Researcher: What is the target?

Modeller: It is an MD-2-related lipid-recognition domain-containing protein from Darwinula stevensoni, possibly just one domain of it. The site is a largely acidic surface of strands, loops and a short helical stretch. Structures and binding changes alike are computed, and no measurement confirms them.

Researcher: The target sequence is: MKVFIFLFCSIATAFATEGWVDCGGSASDHGLDISDCPRVPCVFSHGDQFTITGTFTSNVESRTLVPYALITAGGIELDITELLGIDENACNDLVTGDCPIQAGEDLVYRTSGTIIDIPGVSGDLIVTMILAGDNGEDDPLTCAEVHFYIE

The starting binder, a nanobody numbered sequentially along its chain, is: QVQLVESGGGLVQAGDSLRLACAASGIDPSKYAMGWFRQAPGKEREYIARIRASGIVAYYADSVKGRYTISRDNAKNTAYLQMNSLKPEDTANYYCAAILMGVRSTDPSEWDYWGQGTQVTVSS

Here is the predicted structure of the unmutated complex.
């Protein structure tokens, strides 16, 4: 009874990390969950594995989906997507939906990676997470700014 | 010793296509993004395209978007630039460059290695 209600409610609400910032994009109903992170800052150590789940409704068609994980370190903008081991073809990481994406489609994106040691990157940082379709990273489907703390 | 050697430049008519190649040696292609810049007479060097070390994802400047395609063949350690629908304003010396993967910069001074350039001239 309580366990049944908990499982039903947890599925509906347990996939939202609190405190991330929507930085735009054409999609609607953008939700984000980062494993082991109920609220920002998301605290991780080097070597930790993470899972990111994004939910959204696309308002455009797109044949492609490309992930970006962007940080600034020492005044230099870095795309750390490849370093984190994230599949660069995000179509492969759709749990719900498929490429080509259709307008009005509800999508669930899930990817995993490992926190690696990047020289000069520790402590507080903002990671900008983008899913870009055919219109590229300057007109993305989703954008999220997430506060991390790397021990 | 790192070397980047461009080839494929020449004189063409407006509307024509050209394909440039950049043969790299002395770098690990899995560690470097590759890019193309151009410099017209009297102008500063302009960023035009780059491709991730994997070869899967490319980026383009607005001035060439839809007309140019960057690619790479990591087994040959070679990057390519396919240029279609060429215009007289595309006349420039074209440079291949390499930058450590992950570094997002369009500033020429932040790129690690450079080729000698190859001239593309587009007549009207």
């Amino acid at each position: 009874m309580k366990v049944f209600i908990f499982l039903f409610c947890s599925i509906a609400t347990a996939f939202a990390t609190e405190g991330w910032v929507d930085c735009g994009g054409s999609a609607s109903d953008h939700g984000l969950d980062i494993s082991d992170c109920p609220r920002v800052p998301c605290v991780f150590s080097h070597g930790d594995q993470f899972t990111i789940t994004g939910t959204f409704t696309s308002n455009v068609e797109s044949r492609t989906l490309v992930p970006y994980a962007l940080i600034t370190a020492g005044g230099i903008e870095l795309d750390i997507t490849e370093l984190l081991g994230i599949d660069e073809n995000a179509c492969n990481d759709l749990v719900t939906g498929d490429c080509p994406i259709q307008a009005g489609e509800d999508l669930v994106y899930r990817t995993s990676g490992t926190i690696i040691d990047i020289p000069g990157v520790s402590g507080d940082l903002i990671v900008t997470m983008i899913l870009a379709g055919d219109n590229g990273e300057d007109d993305p489907l989703t954008c999220a700014e997430v506060h991390f703390y790397i021990e | 010793q790192v070397q980047l050697v461009e080839s494929g430049g020449g004189l063409v008519q407006a509307g024509d296509s050209l394909r440039l190649a950049c043969a790299a040696s002395g770098i690990d292609p899995s560690k470097y993004a590759m890019g193309w810049f151009r410099q017209a007479p009297g102008k500063e060097r302009e960023y035009i395209a780059r491709i991730r070390a994997s070869g899967i994802v490319a980026y383009y400047a607005d001035s060439v978007k839809g007309r140019y395609t960057i690619s790479r063949d990591n087994a040959k350690n070679t990057a390519y630039l396919q240029m279609n629908s060429l215009k007289p304003e595309d006349t420039a010396n074209y440079y291949c460059a390499a930058i450590l993967m992950g570094v997002r910069s369009t500033d020429p001074s932040e790129w690690d290695y450079w080729g000698q350039g190859t001239q593309v001239t587009v007549s009207s």

All mutations are in the nanobody. What does Ile56Leu do in CDR2, where isoleucine rests against target Glu88?

Modeller: It comes out ahead in the prediction and becomes the running best. Leucine still meets Glu88, while binder Tyr59 loses touch with target Tyr68. The contacts don't explain the gain.

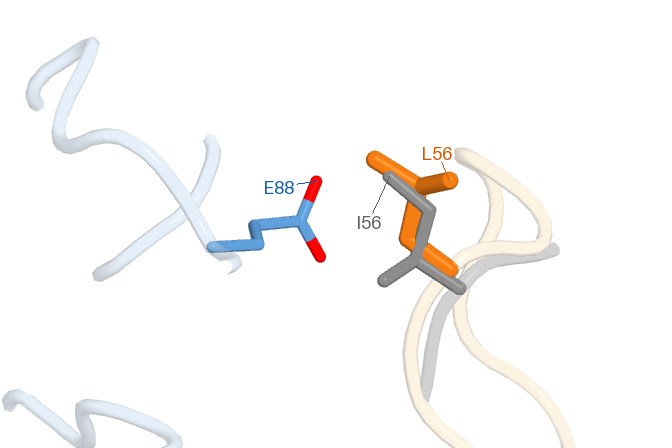
Ile56Leu beside target Glu88, with the old side chain gray, the new one orange and target residues blue. Throughout, dashed lines are the polar contacts of just the one model drawn; some don't hold up in repeat predictions, and the text doesn't count them.

Researcher: What about Lys31Leu, Arg52Lys and Gly102Tyr together? Lys31 in CDR1 makes no lasting contact. Arg52 in CDR2 forms salt bridges to target Asp79 and Glu88, hydrogen-bonds to the Pro67 backbone and touches Glu82. Gly102 in CDR3 pairs backbones with Asp79.

Modeller: The prediction is about level, so the running best stays. Leu31 makes no steady contact either, and Lys52 retains only the Asp79 bridge. Binder Ser54 loses its backbone bond to Glu82, and Leu56 leaves Glu88. Tyr102 keeps the backbone pairing and reaches target Leu78 and Leu83, which may offset those losses.

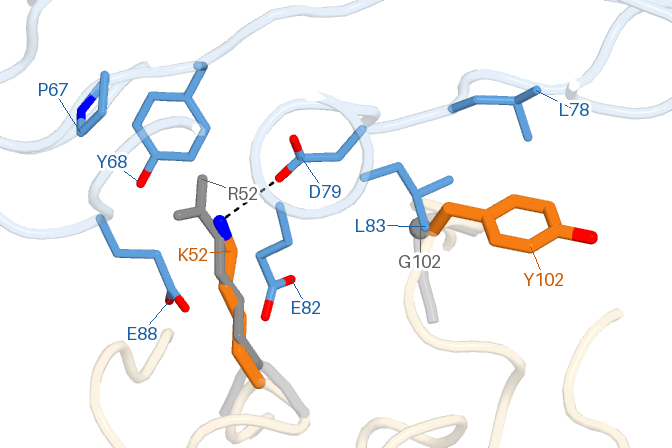
Arg52Lys and Gly102Tyr with target Leu78, Asp79, Leu83 and Glu88.

Researcher: And Arg104Lys in CDR3? Arginine lies against target Leu70, Glu77 and Asp79, pairs backbones with Glu77, and forms salt bridges to Glu77 and Glu137.

Modeller: It is predicted to weaken binding sharply, and no reliable binding arrangement emerges. Lysine keeps the charge, so arginine's reach and broad guanidinium group probably matter for spanning the two glutamates.

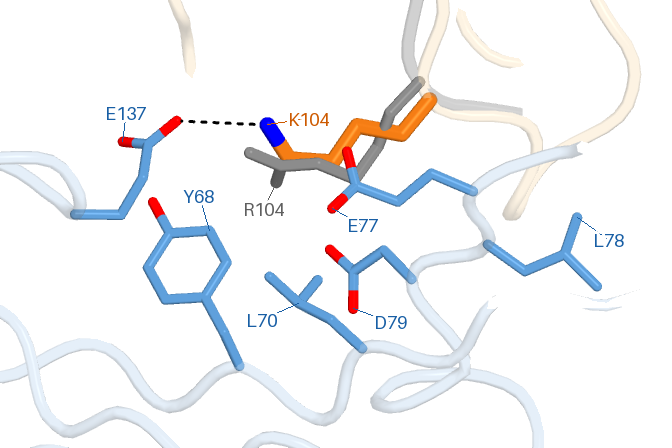
Arg104Lys with target Leu70, Glu77, Asp79 and Glu137.

Researcher: How does Arg104Tyr fare, putting a ring where arginine bridges those glutamates?

Modeller: It underperforms badly in silico, and its placement is uncertain. Tyrosine offers a flat surface and a hydroxyl, but presumably cannot replace the salt bridges.

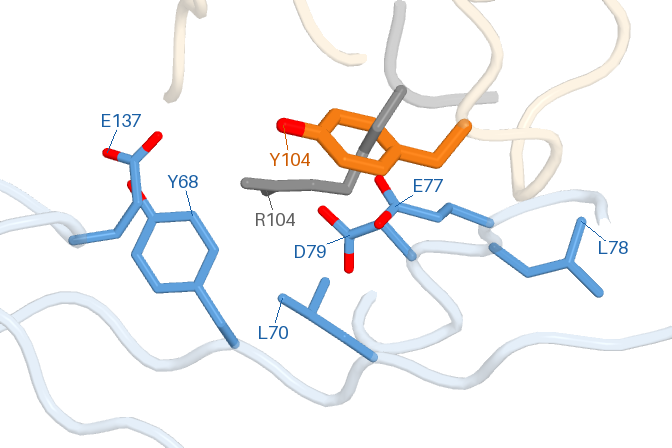
Arg104Tyr with target Leu70, Glu77 and Glu137.

Researcher: Take Ser54Ile, Tyr59Trp and Arg104Met. In CDR2, Ser54 hydrogen-bonds to target Glu88 and, through backbone, Glu82, while Tyr59 touches Glu137 and hydrogen-bonds to Asp138. Arg104 bridges Glu77 and Glu137.

Modeller: The variant comes out far behind in the prediction, without a trustworthy model of the complex. Losing arginine could be enough, given the single mutations there, so the other two cannot be judged.

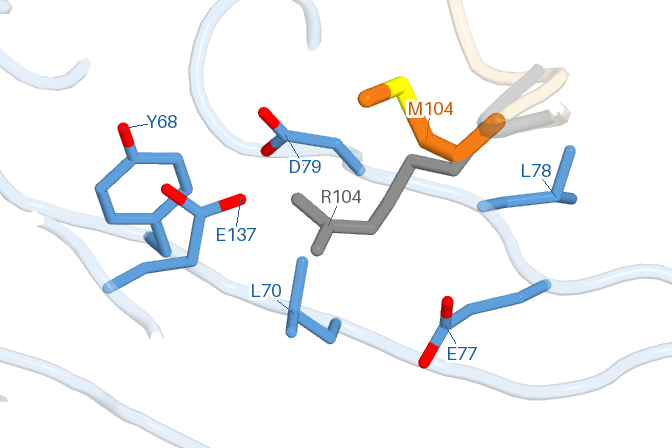
Arg104Met, laid onto the earlier design's pose, with target Glu77 and Glu137.

Researcher: What of Arg52Tyr, replacing the side chain that links target Asp79, Glu88 and the Pro67 backbone?

Modeller: It is predicted to diminish binding greatly, leaving the docking unresolved. A neutral ring probably suits this acidic spot poorly, whereas lysine, in the earlier combination, could still pair with Asp79.

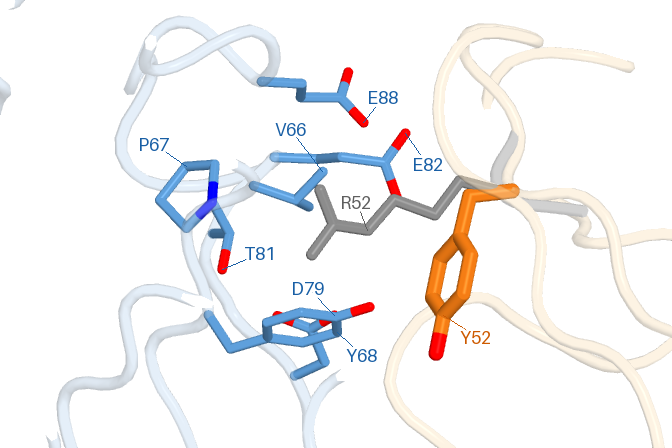
Arg52Tyr, laid onto the earlier design's pose, with target Pro67, Asp79 and Glu88.

Researcher: Ala53 in CDR2 only grazes target Glu82. What happens with Ala53Thr?

Modeller: The variant underperforms in silico. Threonine hydrogen-bonds to Glu82, but binder Ser54 loses its backbone bond to that residue and Leu56 loses contact with Glu88. The branched side chain may nudge the loop, costing more than the new bond returns.

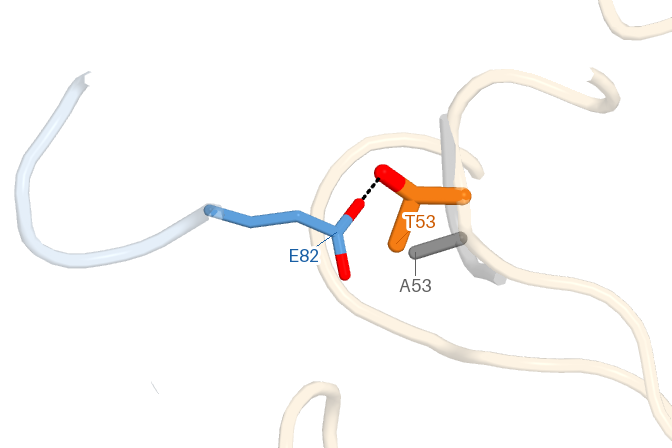
Ala53Thr beside target Glu82.

Researcher: And Val57Ala in CDR2, where valine leans on target Val66?

Modeller: This is predicted to strengthen binding, and becomes the running best, with Leu56 retained. Alanine contacts target Tyr68 instead. Binder Arg52 gains contact with Tyr68 and a hydrogen bond to Thr81, and framework Lys65 forms a salt bridge to target Asp138. The smaller side chain may let the nanobody settle closer.

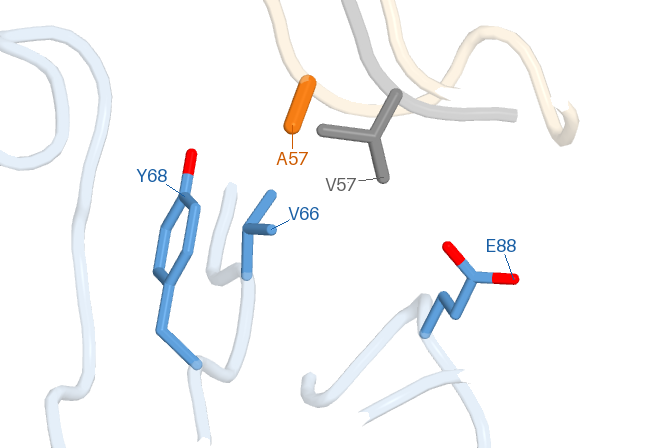
Val57Ala with target Val66, Tyr68 and Glu88.

Researcher: Consider Arg52Tyr, Met101Leu and Arg104Phe. Each arginine holds its pair of target carboxylates, and Met101 in CDR3 lies against target Glu82 and Leu83.

Modeller: In the prediction this falls far behind, with no dependable placement. Removing both positive charges is the likely cause, and it hides any effect of Leu101.

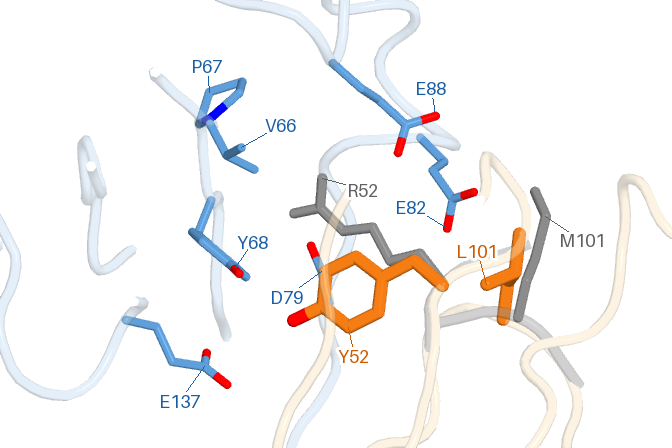
Arg52Tyr and Met101Leu, laid onto the earlier design's pose, with target Asp79, Glu82 and Glu88.

Researcher: What about Tyr59Trp, Gly102Phe and Val103Ile? Tyr59 now rests on target Glu137 and Asp138, Gly102 pairs backbones with Asp79, and Val103 in CDR3 touches Leu78.

Modeller: Together they are predicted to boost binding, and all three join the running best. Trp59 stays against Glu137 and hydrogen-bonds to Asp138. Phe102 keeps the backbone pairing and meets target Leu83, while Ile103 only brushes Ile76, Glu77 and Leu78.

Elsewhere, binder Arg52 shifts its packing from Glu82 to Glu88, and Lys65 hydrogen-bonds to the target's Asn135 backbone. Ser54 loses its backbone bond to Glu82, and Ala57 leaves Tyr68. Covering more nonpolar surface may help, but no single mutation can take the credit.

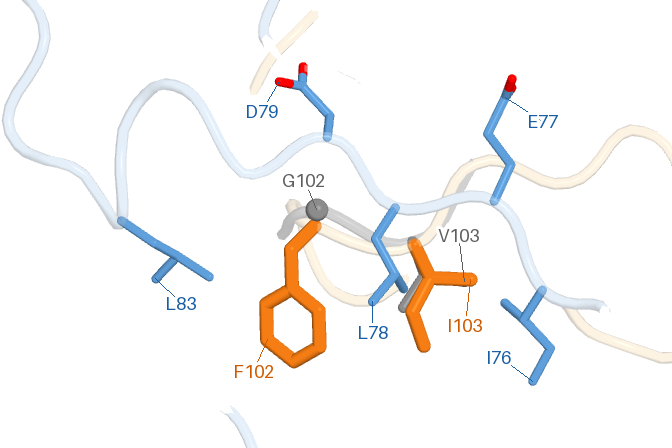
Gly102Phe and Val103Ile with target Ile76, Leu78, Asp79 and Leu83.

Researcher: How do Arg52Lys, Phe102Ser and Arg104Thr fare? Arg52 bridges target Asp79 and Glu88, Phe102 covers Leu83, and Arg104 bridges Glu77 and Glu137.

Modeller: They underperform severely in silico, and the binding mode is unclear. Losing Arg104 may suffice, though the other mutations could add to the cost.

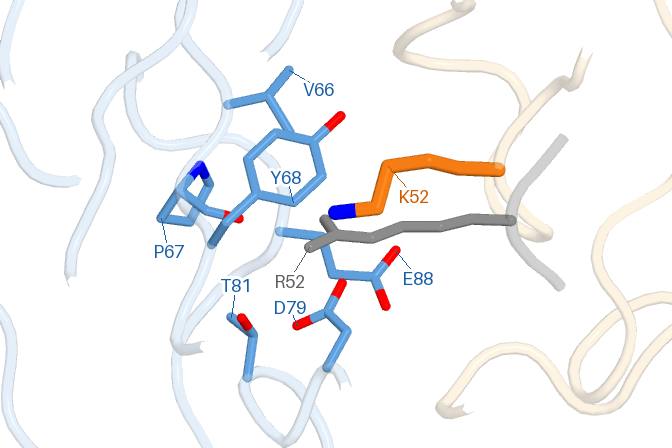
Arg52Lys with target Pro67, Asp79, Thr81 and Glu88.

Researcher: And Arg104Asn, a short polar group in place of the link between target Glu77 and Glu137?

Modeller: It is predicted to weaken binding greatly. Asparagine keeps the backbone pairing and touches and hydrogen-bonds to Glu77, but both salt bridges vanish, along with the Leu70 and Asp79 contacts. Binder Arg52 loses packing against Glu88, Trp59 leaves Glu137, and Lys65 releases Asn135. Hydrogen bonding without arginine's charge and reach appears insufficient.

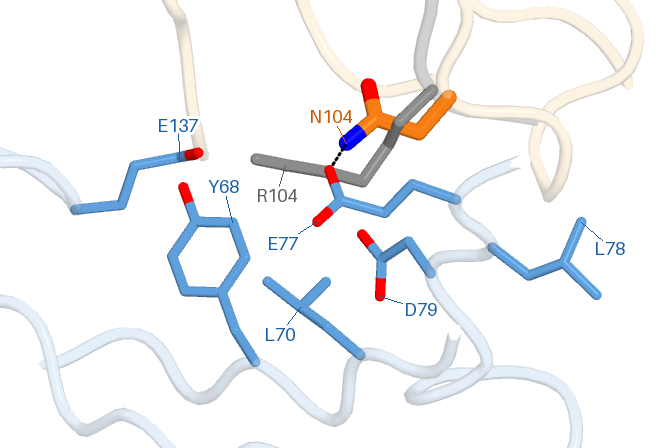
Arg104Asn with target Leu70, Glu77, Asp79 and Glu137.

Researcher: Take Ser54Val, Ile103Phe and Arg104Tyr. Ser54 hydrogen-bonds to target Glu88, Ile103 skims Ile76 through Leu78, and Arg104 holds Glu77 and Glu137.

Modeller: The combination comes out far behind in the prediction and cannot be placed reliably. Arg104Tyr alone did likewise, so this says little about Val54 or Phe103.

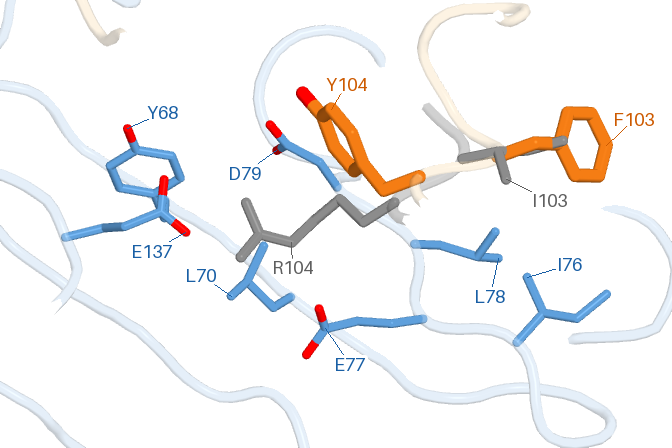
Arg104Tyr and Ile103Phe, laid onto the earlier design's pose, with target Ile76, Glu77, Leu78 and Glu137.

Researcher: What does Leu56Asn do, where leucine sits against target Glu88?

Modeller: It is predicted to diminish binding. Asparagine still touches Glu88. Binder Arg52 trades packing against Glu88 for Thr81 and Glu82, and Ser54 regains its backbone bond to Glu82. Leucine may cover the nonpolar stem of Glu88 better, though the contacts don't settle it.

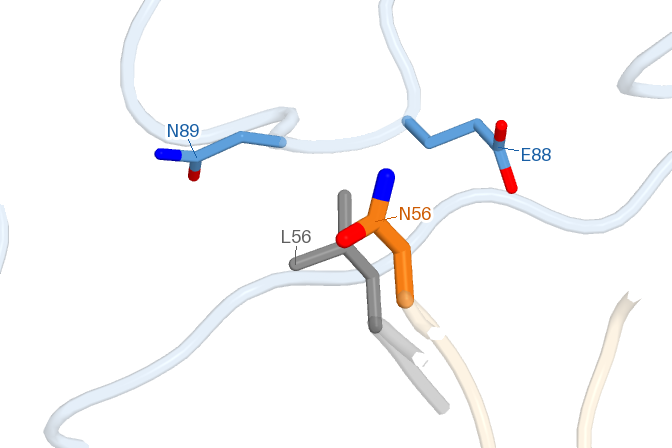
Leu56Asn with target Glu88 and Asn89.

Researcher: And Met101Pro, where methionine lies against target Glu82?

Modeller: Predicted binding is essentially unchanged, so methionine stays. Proline only grazes target Asp79, while binder Arg52 loses its Glu88 salt bridge and Lys65 its Asn135 bond. Those contacts may be dispensable, or a stiffer loop may compensate.

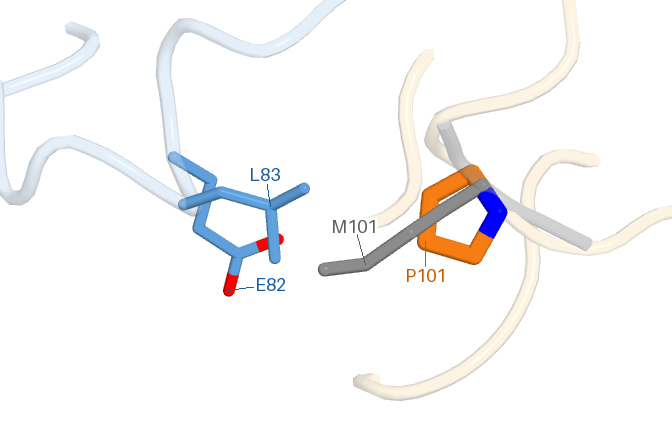
Met101Pro with target Glu82 and Leu83.

Researcher: Ile103 lightly touches target Ile76, Glu77 and Leu78. What about Ile103Arg?

Modeller: It underperforms heavily in silico. Arginine skims the same residues without forming a salt bridge, and binder Lys65 loses its Asn135 bond. An unpaired charge beside nonpolar side chains may be costly, but the contacts hardly account for so large a drop.

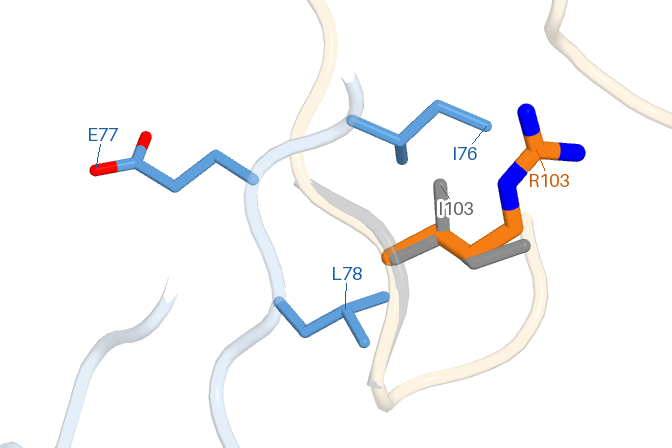
Ile103Arg with target Ile76, Glu77 and Leu78.

Researcher: How does Phe102Pro fare? Phenylalanine covers target Leu83 and pairs backbones with Asp79.

Modeller: It comes out roughly even in the prediction, and phenylalanine stays. Proline contacts Leu78 and Leu83 and keeps the backbone bond, presumably through its carbonyl. Binder Arg50 gains a salt bridge to target Glu137 and Ala57 regains Tyr68, while Met101 leaves Glu82. An aromatic ring seems unnecessary here.

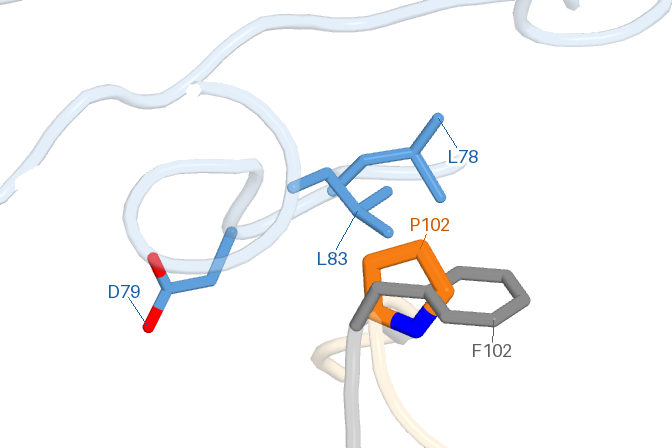
Phe102Pro with target Leu78, Asp79 and Leu83.

Researcher: Which design is best overall?

Modeller: The one carrying Ile56Leu, Val57Ala, Tyr59Trp, Gly102Phe and Val103Ile. It comes out far ahead of the start in the prediction, with a confidently modelled interface. Its sequence is: QVQLVESGGGLVQAGDSLRLACAASGIDPSKYAMGWFRQAPGKEREYIARIRASGLAAWYADSVKGRYTISRDNAKNTAYLQMNSLKPEDTANYYCAAILMFIRSTDPSEWDYWGQGTQVTVSS

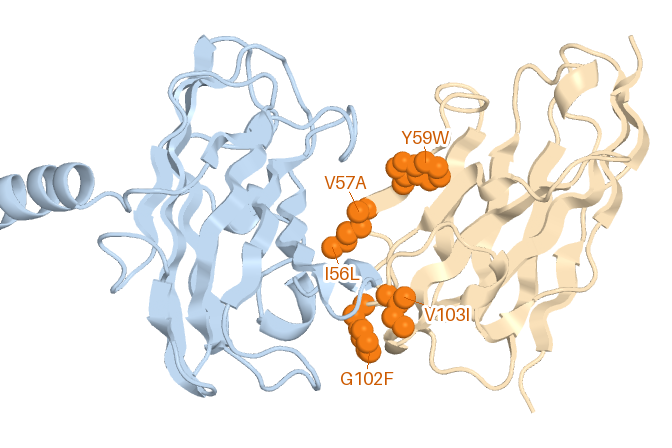
The final complex, with the target pale blue, the binder pale orange and side chains that differ from the start as orange spheres.

Researcher: So what does this target want from a binder?

Modeller: The predictions favor arginines at two positions facing its acidic surface. Binder Arg104 spans target Glu77 and Glu137, and no tested replacement is tolerated, even lysine. Binder Arg52 engages target Asp79, Glu88 and the Pro67 backbone; lysine holds level there only in one combination, alongside Tyr102.

Around these, they favor leucine at binder position 56 against target Glu88, and a small alanine at 57. Position 102 should keep its backbone bond to target Asp79, with phenylalanine or proline able to cover Leu83. Trp59, against target Glu137 and Asp138, and Ile103 are supported only jointly with Phe102. Position 101 accepts methionine or proline.

They argue against replacing Arg104, and against tyrosine at 52, threonine at 53, asparagine at 56 and arginine at 103. Even on this acidic target, added positive charge is not automatically favored: the arginines that carry the interface each reach carboxylate partners.